# Nanobody mutants against a TtsA-like glycoside hydrolase

The target was a bacterial TtsA-like glycoside hydrolase family 108 domain-containing protein.

Target sequence: MADFSQFLPIVLRNEGGWVDNPHDPGGATNKGITFYTFKKYAHLLNMAPTLANLKKMTDEQAGRIYKVEYWDPIFGDEIQYQNLANIFCDFHVNAGYHAIELFVKILNTLGNNYHPSRLTRRIMSSLNDHDSTEVYMEYKSGRISYYRELAQEHPVLRVFLKGWIARVNSFPDVVVPGRTTPACETGN

Starting nanobody, numbered sequentially rather than by an antibody scheme: QLQLQESGPGLVKPSETLSLTCTVSGGSINSIDEAWGWIRQPPGKGLEWIGHIYHDGDFDYNPSLENRVTISVDTSKNQFSLKLSSVTAADTAVYYCARMVRYNAGRIVVDVRGQGTLVTVSS

The two are predicted to dock like this:
């Protein structure tokens, strides 16, 4: 079963620290947590929902928010393959609903017929009917396709594409049993 | 191509509600990656994000304004709106409507912006 404590260092490394540009939509952010999201969960941390408290939020406190907001809704504790849980939750943090949509789409391609708008425990239990390394590699490929399409559709986002692809490629390539991957193949 | 046009009264009395409409042309309010929102620039100051809404009704408002702000979308008219209640002279600003695109969790960037409309709060 996947362990949230193995995921948390990955997202904290990728999201950085305190950012407060008053001219940007979304407002202040610390450890990848926006002030809006912090206010939603400040009671869970026994903190007043203030910018000062967002700025002094610890890694452990941020982890409690990441678990409730991003990991638990994808049933992360119930995913057997750690690499799949990590890449799925990382995309959920980065792209929200699109992470769930991609996951359901992959399961449907593999022989299911689920509605793409919802993730349920029933859908997650069907993951056991599939090779987790195959689902993982399809997920990694699907994330790359998503970012390429997003940058193509919105030219203002092209500046982020290289960084997005590098983030996806930081998740390891694995061998899918019954498939041959060229030895020198890398993601873009 | 895609164009955004603000409309509404340029003068609002204190304590009343500021109400603006943005008309979208050359595109549609239908993508899950796009948000539709409002920013403002008070005289001699920087831009301030007010809030935004997605086509599915999910929204986010600036915490300093959230108890006075309502943003709504009317896909049949290809329009979205701002209501800011209980205005004071501090709400005098140039108001811009905008299309915004999500690129990270909780992070968006303005893709297309309207020309802006001055709203003055004065007796």
């Amino acid at each position: 079963m996947a362990d949230f404590s193995q995921f948390l260092p990955i997202v904290l490394r990728n999201e950085g620290g305190w950012v407060d540009n008053p001219h940007d939509p979304g407002g202040a952010t610390n450890k990848g947590i926006t002030f809006y999201t912090f206010k939603k969960y400040a009671h869970l941390l026994n903190m007043a929902p203030t910018l000062a408290n967002l700025k002094k939020m610890t890694d452990e406190q941020a982890g409690r928010i990441y678990k409730v907001e991003y990991w638990d809704p994808i049933f992360g504790d119930e995913i057997q393959y750690q690499n799949l849980a990590n890449i799925f939750c990382d995309f959920h943090v980065n792209a929200g609903y699109h992470a769930i949509e991609l996951f359901v789409k992959i399961l449907n391609t593999l022989g299911n017929n689920y509605h793409p708008s919802r993730l349920t425990r029933r859908i997650m239990s069907s993951l056991n009917d599939h090779d987790s390394t195959e689902v993982y590699m399809e997920y990694k490929s699907g994330r790359i396709s998503y970012y390429r399409e997003l940058a193509q559709e919105h030219p203002v986002l092209r500046v982020f594409l290289k960084g997005w692809i590098a983030r996806v490629n930081s998740f390891p390539d694995v061998v899918v049993p019954g498939r041959t991957t060229p030895a020198c193949e890398t993601g873009n | 191509q895609l164009q955004l046009q603000e409309s509404g009264p340029g003068l609002v009395k204190p304590s009343e509600t500021l109400s603006l409409t943005c008309t979208v042309s050359g595109g549609s309010i239908n993508s899950i990656d796009e948000a539709w929102g409002w920013i403002r620039q008070p005289p001699g100051k920087g831009l301030e994000w007010i809030g935004h809404i997605y086509h599915d009704g999910d929204f986010d408002y600036n915490p300093s304004l959230e108890n006075r702000v309502t943003i709504s979308v009317d896909t049949s008219k290809n329009q979205f709106s701002l209501k800011l209640s209980s205005v004071t002279a501090a709400d005098t600003a140039v108001y811009y409507c905008a299309r915004m695109v999500r690129y990270n969790a909780g992070r968006i960037v303005v893709d297309v912006r309207g020309q802006g409309t001055l709203v003055t709060v004065s007796s």

Nothing was measured in the lab: the structures were computed, and each mutation's effect was judged from a model's assessment of the predicted interface.

1. Lysine in place of Ile32 and aspartate in place of Glu34, both in the nanobody's CDR1, were predicted to be tolerated, without gain. Ile32 had rested against the target's Tyr97 and His98, which the lysine only grazed, while Asp34 traded packing on the target's His154 for a hydrogen bond. The nanobody shifted, gaining framework contacts and losing some in CDR3. These changes may have cancelled out, and the starting design was kept.

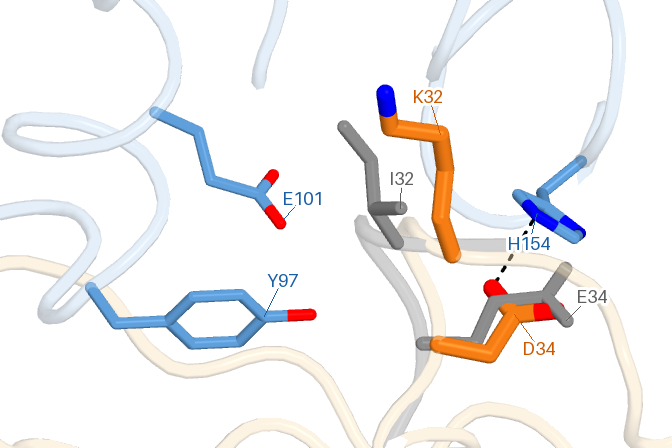
Lysine in place of Ile32 and aspartate in place of Glu34, with the old binder laid onto the new pose, old side chains gray, new ones orange, and target Tyr97, Glu101 and His154 blue. Only one of the repeated predictions is pictured each time, with dashes for its possible hydrogen bonds; the text follows the consensus of the predictions, so the two can differ.

2. With threonine in place of Arg102 in CDR3, predicted affinity decreased, and the mutation was dropped. The arginine had made only glancing contact with the target's Ala95, Gly96, Leu150 and Leu157, which hardly explained its importance. The mutant could not be placed reliably on the target.

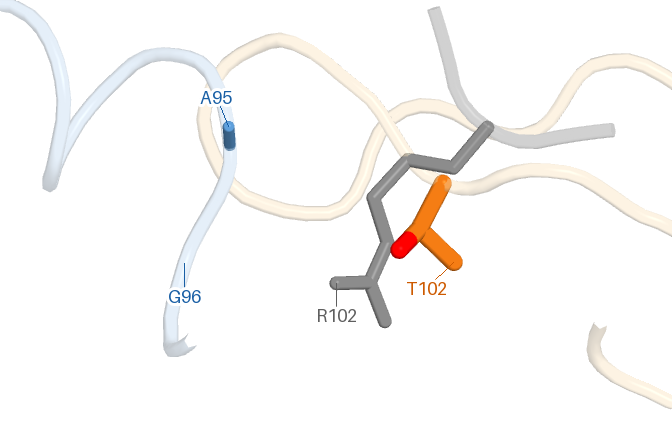
Threonine in place of Arg102, beside target Ala95 and Gly96.

3. Lysine in place of Tyr103, the next CDR3 residue, was predicted to be damaging and was not kept. The tyrosine had lain against a hydrophobic patch formed by the target's Leu157, Phe160 and Trp164. A flexible, charged side chain probably suited that surface less well than a ring, although the mutant's pose was too uncertain to confirm this.

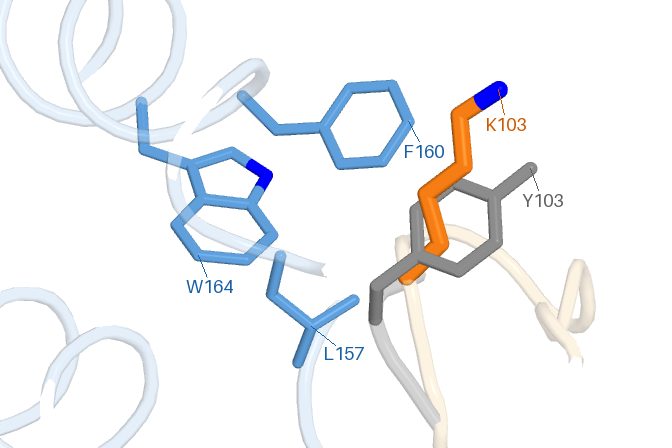
Lysine in place of Tyr103, with target Leu157, Phe160 and Trp164.

4. A mutant with arginine in place of Ile32 in CDR1 and tryptophan in place of Ile108 in CDR3 was predicted to bind more tightly, and became the best design so far. Arg32 stayed against the target's Tyr97 and added a salt bridge to its Glu101, while Trp108 met the target's Pro25, as isoleucine had. The binder's Tyr103 and Asn104 gained hydrogen bonds to target Asp24 and Glu15, respectively. The new charge pair was a plausible contributor, but neither mutation was tested alone.

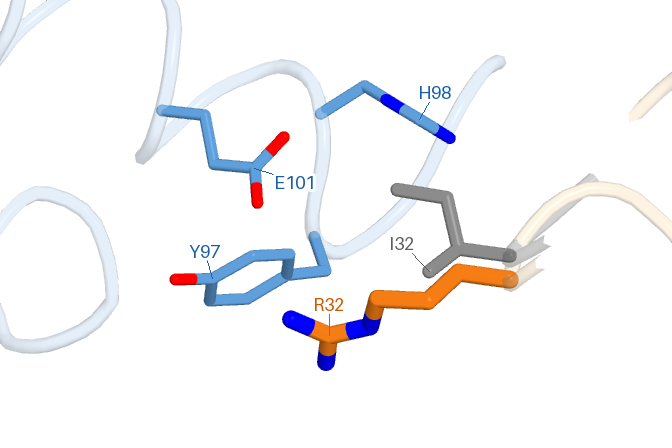
Arginine in place of Ile32, near target Tyr97, His98 and Glu101.

5. Leucine in place of Met100 in CDR3 greatly increased predicted affinity and was carried forward. Both side chains sat against the target's Pro25, so the local contact did not explain the gain. Elsewhere, the binder's Asp33 came against target Tyr97, and its Leu47 and Asp58 formed hydrogen bonds to target His23 and Tyr36, respectively. Leucine, shorter and less flexible than methionine, may have let the surrounding surfaces settle together.

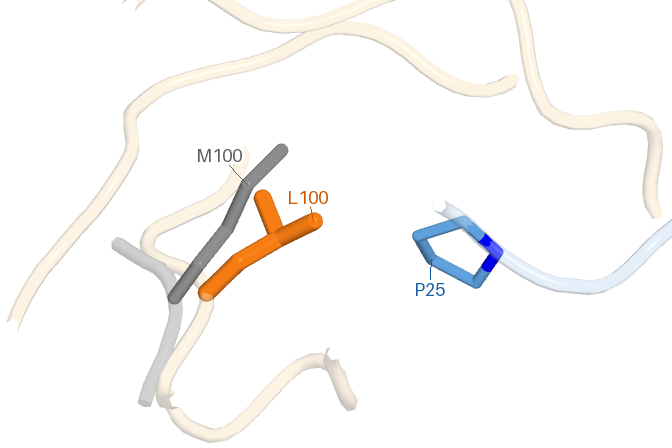
Leucine in place of Met100, next to target Pro25.

6. Leucine in place of Gly106 in CDR3 was expected to hurt badly, so glycine stayed. It had only brushed the target's Pro25, Gly26 and Thr34. Leucine made fuller contact with Thr34, but the binder's Asp33, Asp58 and Arg102 lost their packing against target Tyr97, Tyr36 and Ala95, respectively. Accommodating a bulky hydrophobic group near a polar threonine may have unsettled the wider interface.

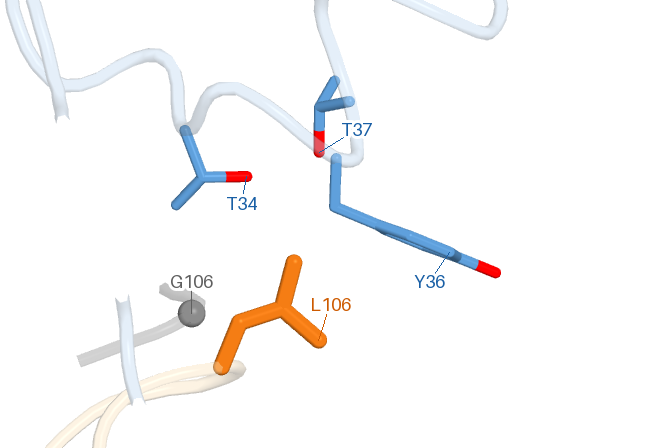
Leucine in place of Gly106, with target Thr34, Tyr36 and Thr37.

7. Valine in place of Ala105 in CDR3 left predicted affinity about the same and was not adopted. Alanine had touched the target's Val93 and shared a main-chain hydrogen bond with it. Valine spread across target Val93, Asn94 and Ala95, and the main-chain bond moved to Asn94. Since the extra contact brought no benefit, backbone pairing may have mattered more here than side-chain surface.

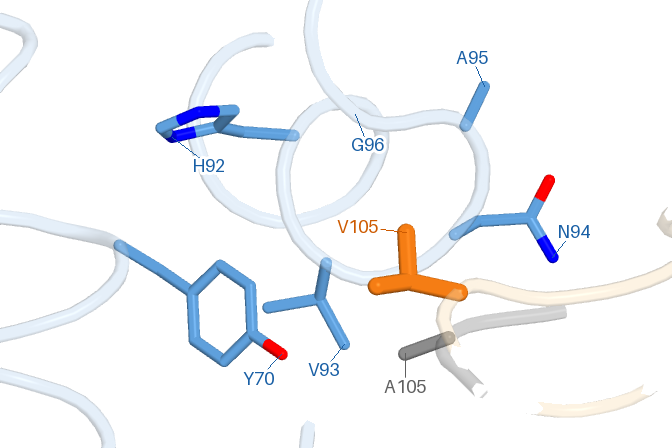
Valine in place of Ala105, among target Tyr70, His92, Val93, Asn94, Ala95 and Gly96.

8. With glutamate in place of both Arg32 in CDR1 and Val109 in CDR3, the nanobody was predicted to bind far more weakly, and both mutations were discarded. Glu32 lay against the target's Tyr97 like the arginine, whose salt bridge was already absent in the best design so far. Val109 had covered target Val156 and Phe160, whereas Glu109 lay against Leu157 and Phe160. Shielding a carboxylate from water with hydrophobic neighbours was probably costly, but the charge reversal at position 32 could also have contributed.

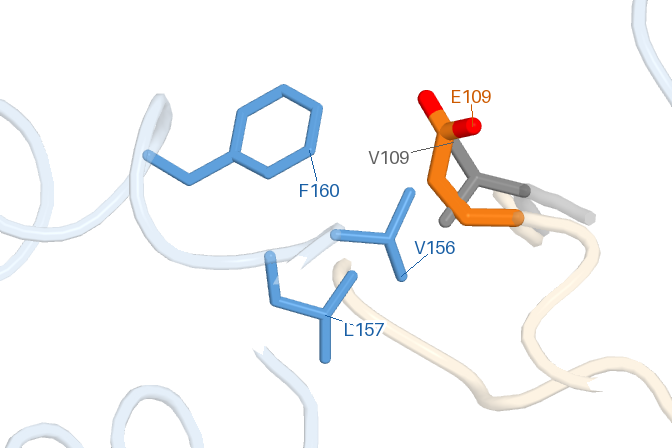
Glutamate in place of Val109, beside target Val156, Leu157 and Phe160.

9. Glutamine in place of Asp33 in CDR1 was predicted to be highly damaging, and aspartate was retained. It had been hydrogen bonded to the target's Tyr97 and His98 and had nestled against both. Glutamine gave up these contacts for target Leu150, the binder's Glu34 ended up near the like-charged target Glu153, and the binder's Ala105 lost its main-chain bond. The site seemed to favor a short, charged acceptor over a longer, neutral amide.

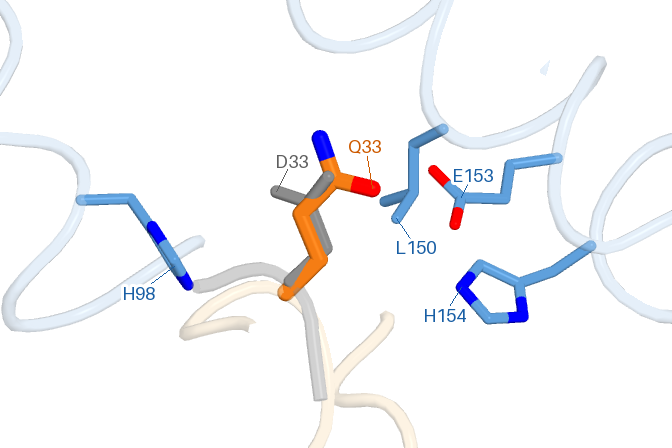
Glutamine in place of Asp33, with the old binder laid onto the new pose and target His98, Leu150, Glu153 and His154 drawn.

10. Asparagine in place of Arg102 together with methionine in place of Tyr103, both in CDR3, sharply decreased predicted affinity, and neither was kept. By now Arg102 was hydrogen bonded to the backbone of the target's Val93 and rested on its Ala95, a stretch the shorter asparagine scarcely reached. Met103 preserved contact with target Phe160 and a backbone hydrogen bond to Asn94, but lost the one to Trp164, and the nanobody shifted. The cost could not be apportioned, though both positions had been sensitive when mutated singly.

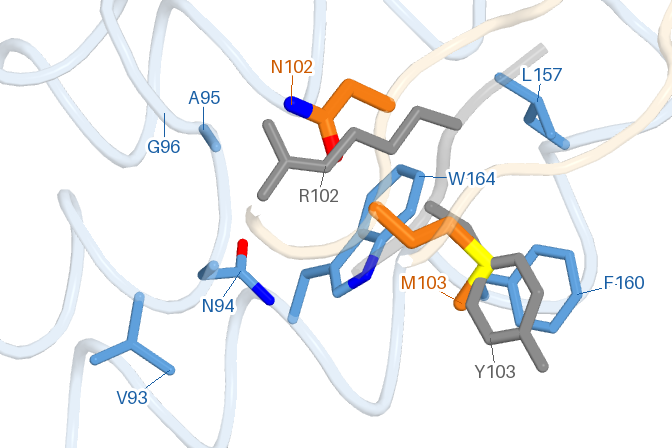
Asparagine in place of Arg102 and methionine in place of Tyr103, with target Val93 through Gly96, Leu157, Phe160 and Trp164.

11. Tyrosine in place of Glu34 in CDR1 was predicted to be advantageous, and this mutant became the best design so far. Glutamate had only skimmed the target's His154, whereas tyrosine packed against it. Contact between the rings, perhaps with the removal of a negative charge near target Glu153, apparently outweighed the packing that the binder's Asp33 lost against target Tyr97 and His98.

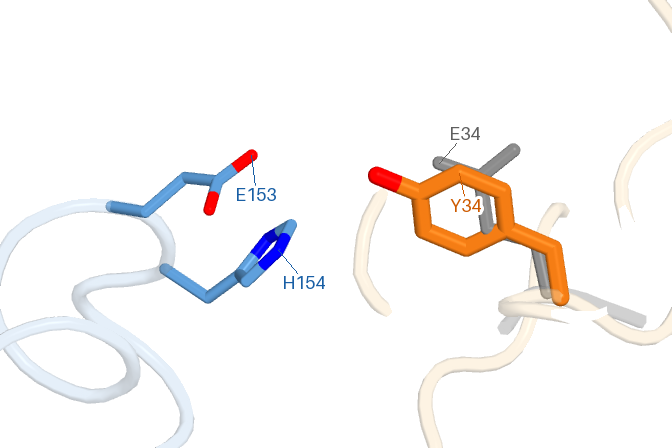
Tyrosine in place of Glu34, near target Glu153 and His154.

12. Asparagine in place of Arg32 in CDR1 was expected to hurt, so arginine remained. Both residues lay against the target's Tyr97, and the visible loss was elsewhere, between Tyr54 in CDR2 and target Tyr36. The local contacts gave no clear explanation, although arginine's reach and positive charge may still have been useful near target Glu101.

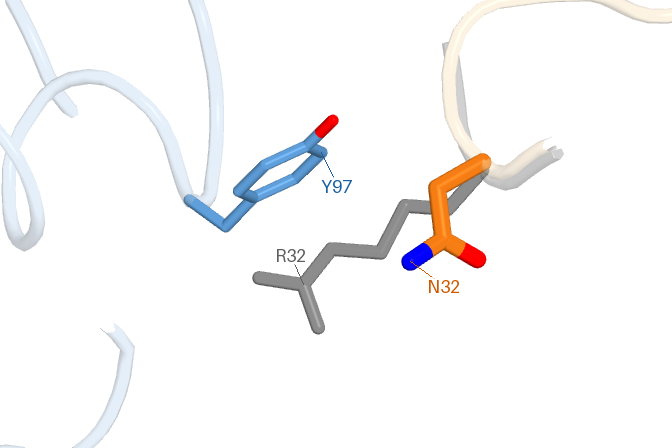
Asparagine in place of Arg32, beside target Tyr97.

13. The mutant with tryptophan in place of Leu100 in CDR3 was predicted to bind much more weakly and was set aside. Tryptophan still met the target's Pro25, but the framework suffered: Leu47 lost its backbone hydrogen bond to target His23, and Trp49 and Pro63 came away from target Gly26 and Phe35, respectively. The large indole probably wedged the surfaces apart. Taken with methionine, this suggested that shape mattered here beyond hydrophobicity alone.

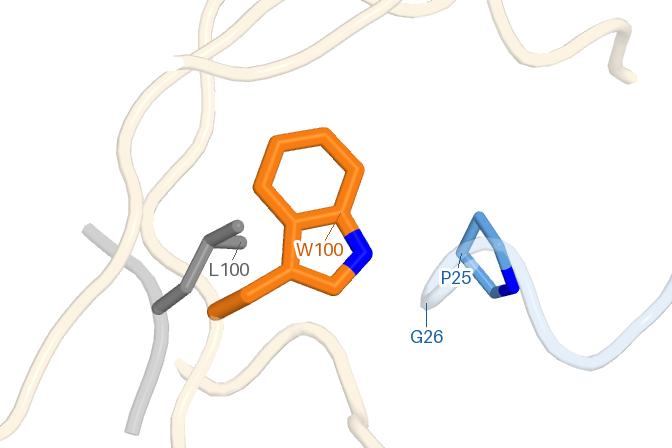
Tryptophan in place of Leu100, with target Pro25 and Gly26.

14. Aspartate in place of Gly106 in CDR3 was predicted to be tolerated but no better, and was not carried forward. Where glycine had made little contact, aspartate formed hydrogen bonds to the target's Thr34 and Thr37 and leaned on Tyr36. The binder's Arg102, however, lost its bond to the backbone of target Val93, perhaps offsetting the gain. The contrast with leucine implied that a side chain could fit here if it suited the nearby hydroxyl groups.

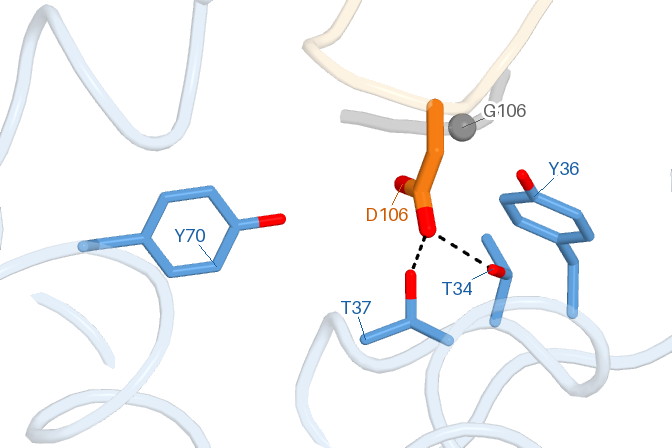
Aspartate in place of Gly106, among target Thr34, Tyr36, Thr37 and Tyr70.

15. With threonine in place of Arg107 in CDR3, predicted affinity decreased steeply, and the mutation was rejected. The arginine had formed a salt bridge with the target's Asp24 and a hydrogen bond to its Thr29, both loop residues. Threonine made no consistent contact, presumably because it lacked both the length and the charge to engage them.

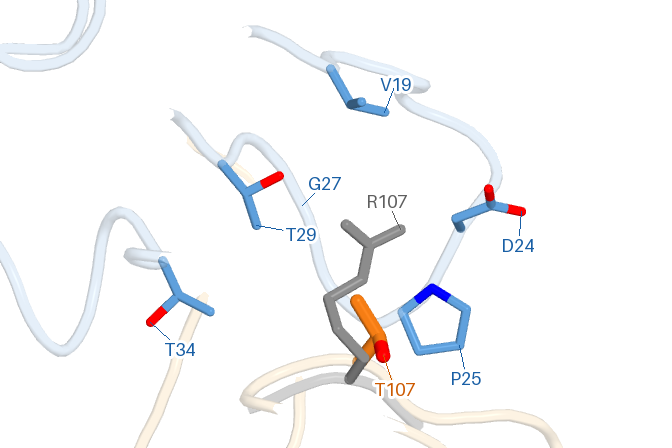
Threonine in place of Arg107, with target Val19, Asp24, Pro25, Gly27, Thr29 and Thr34.

16. Isoleucine in place of Val109 in CDR3 made little difference to predicted affinity, and valine stayed. Both side chains rested on the target's Val156 and Phe160. This hydrophobic surface appeared to have room for the extra carbon without rewarding it.

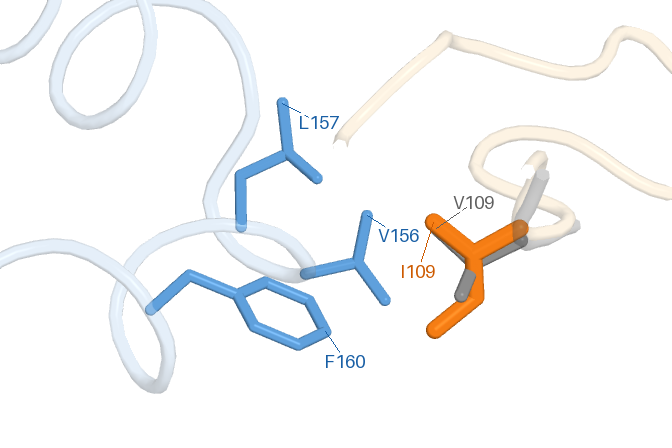
Isoleucine in place of Val109, beside target Val156, Leu157 and Phe160.

The best design overall was mutant 11, which was predicted to bind far more tightly than the start and had a confidently modelled interface. It carried arginine in place of Ile32, tyrosine in place of Glu34, leucine in place of Met100 and tryptophan in place of Ile108.

Final sequence: QLQLQESGPGLVKPSETLSLTCTVSGGSINSRDYAWGWIRQPPGKGLEWIGHIYHDGDFDYNPSLENRVTISVDTSKNQFSLKLSSVTAADTAVYYCARLVRYNAGRWVVDVRGQGTLVTVSS

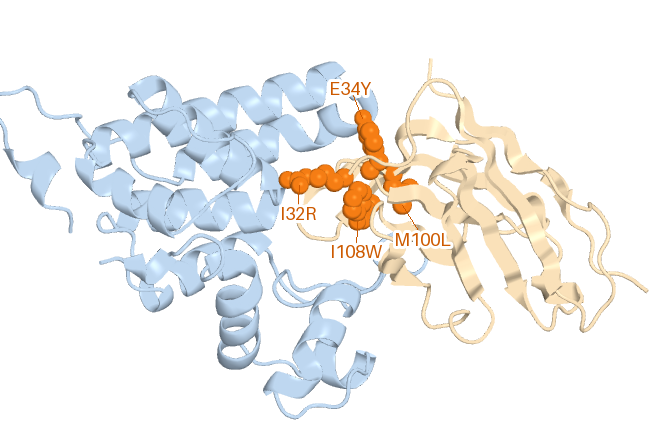
The whole final complex, with the target pale blue, the binder pale orange and the side chains that differ from the start as orange spheres.

The predictions favored a binder whose CDR3 matched both the polar loops and the hydrophobic helical surface of this target. On the polar side, they favored long, positive side chains: Arg107 for the target's Asp24 and Thr29, and Arg102 for the backbone of its Val93. The hydrophobic contacts were best served by a medium-sized leucine at binder position 100 against target Pro25, an aromatic residue at 103 against Phe160, and valine or isoleucine at 109 against Val156 and Phe160. Alanine or valine at binder position 105 preserved main-chain pairing, and position 106 accepted glycine or aspartate. The value of the binder's Trp108 remained unresolved.

In CDR1, the predictions favored arginine at 32 against target Tyr97, aspartate at 33 hydrogen bonded to Tyr97 and His98, and tyrosine at 34 against His154. They also suggested preserving the framework and CDR2 contacts around the target's Pro25, Phe35 and Tyr36, some of which were lost in damaging mutants. They argued against an oversized ring at binder position 100, hydrophobic bulk at 106, a longer amide at 33, lysine at 103, short neutral replacements for the arginines at 32, 102 and 107, and probably a negative charge at 109.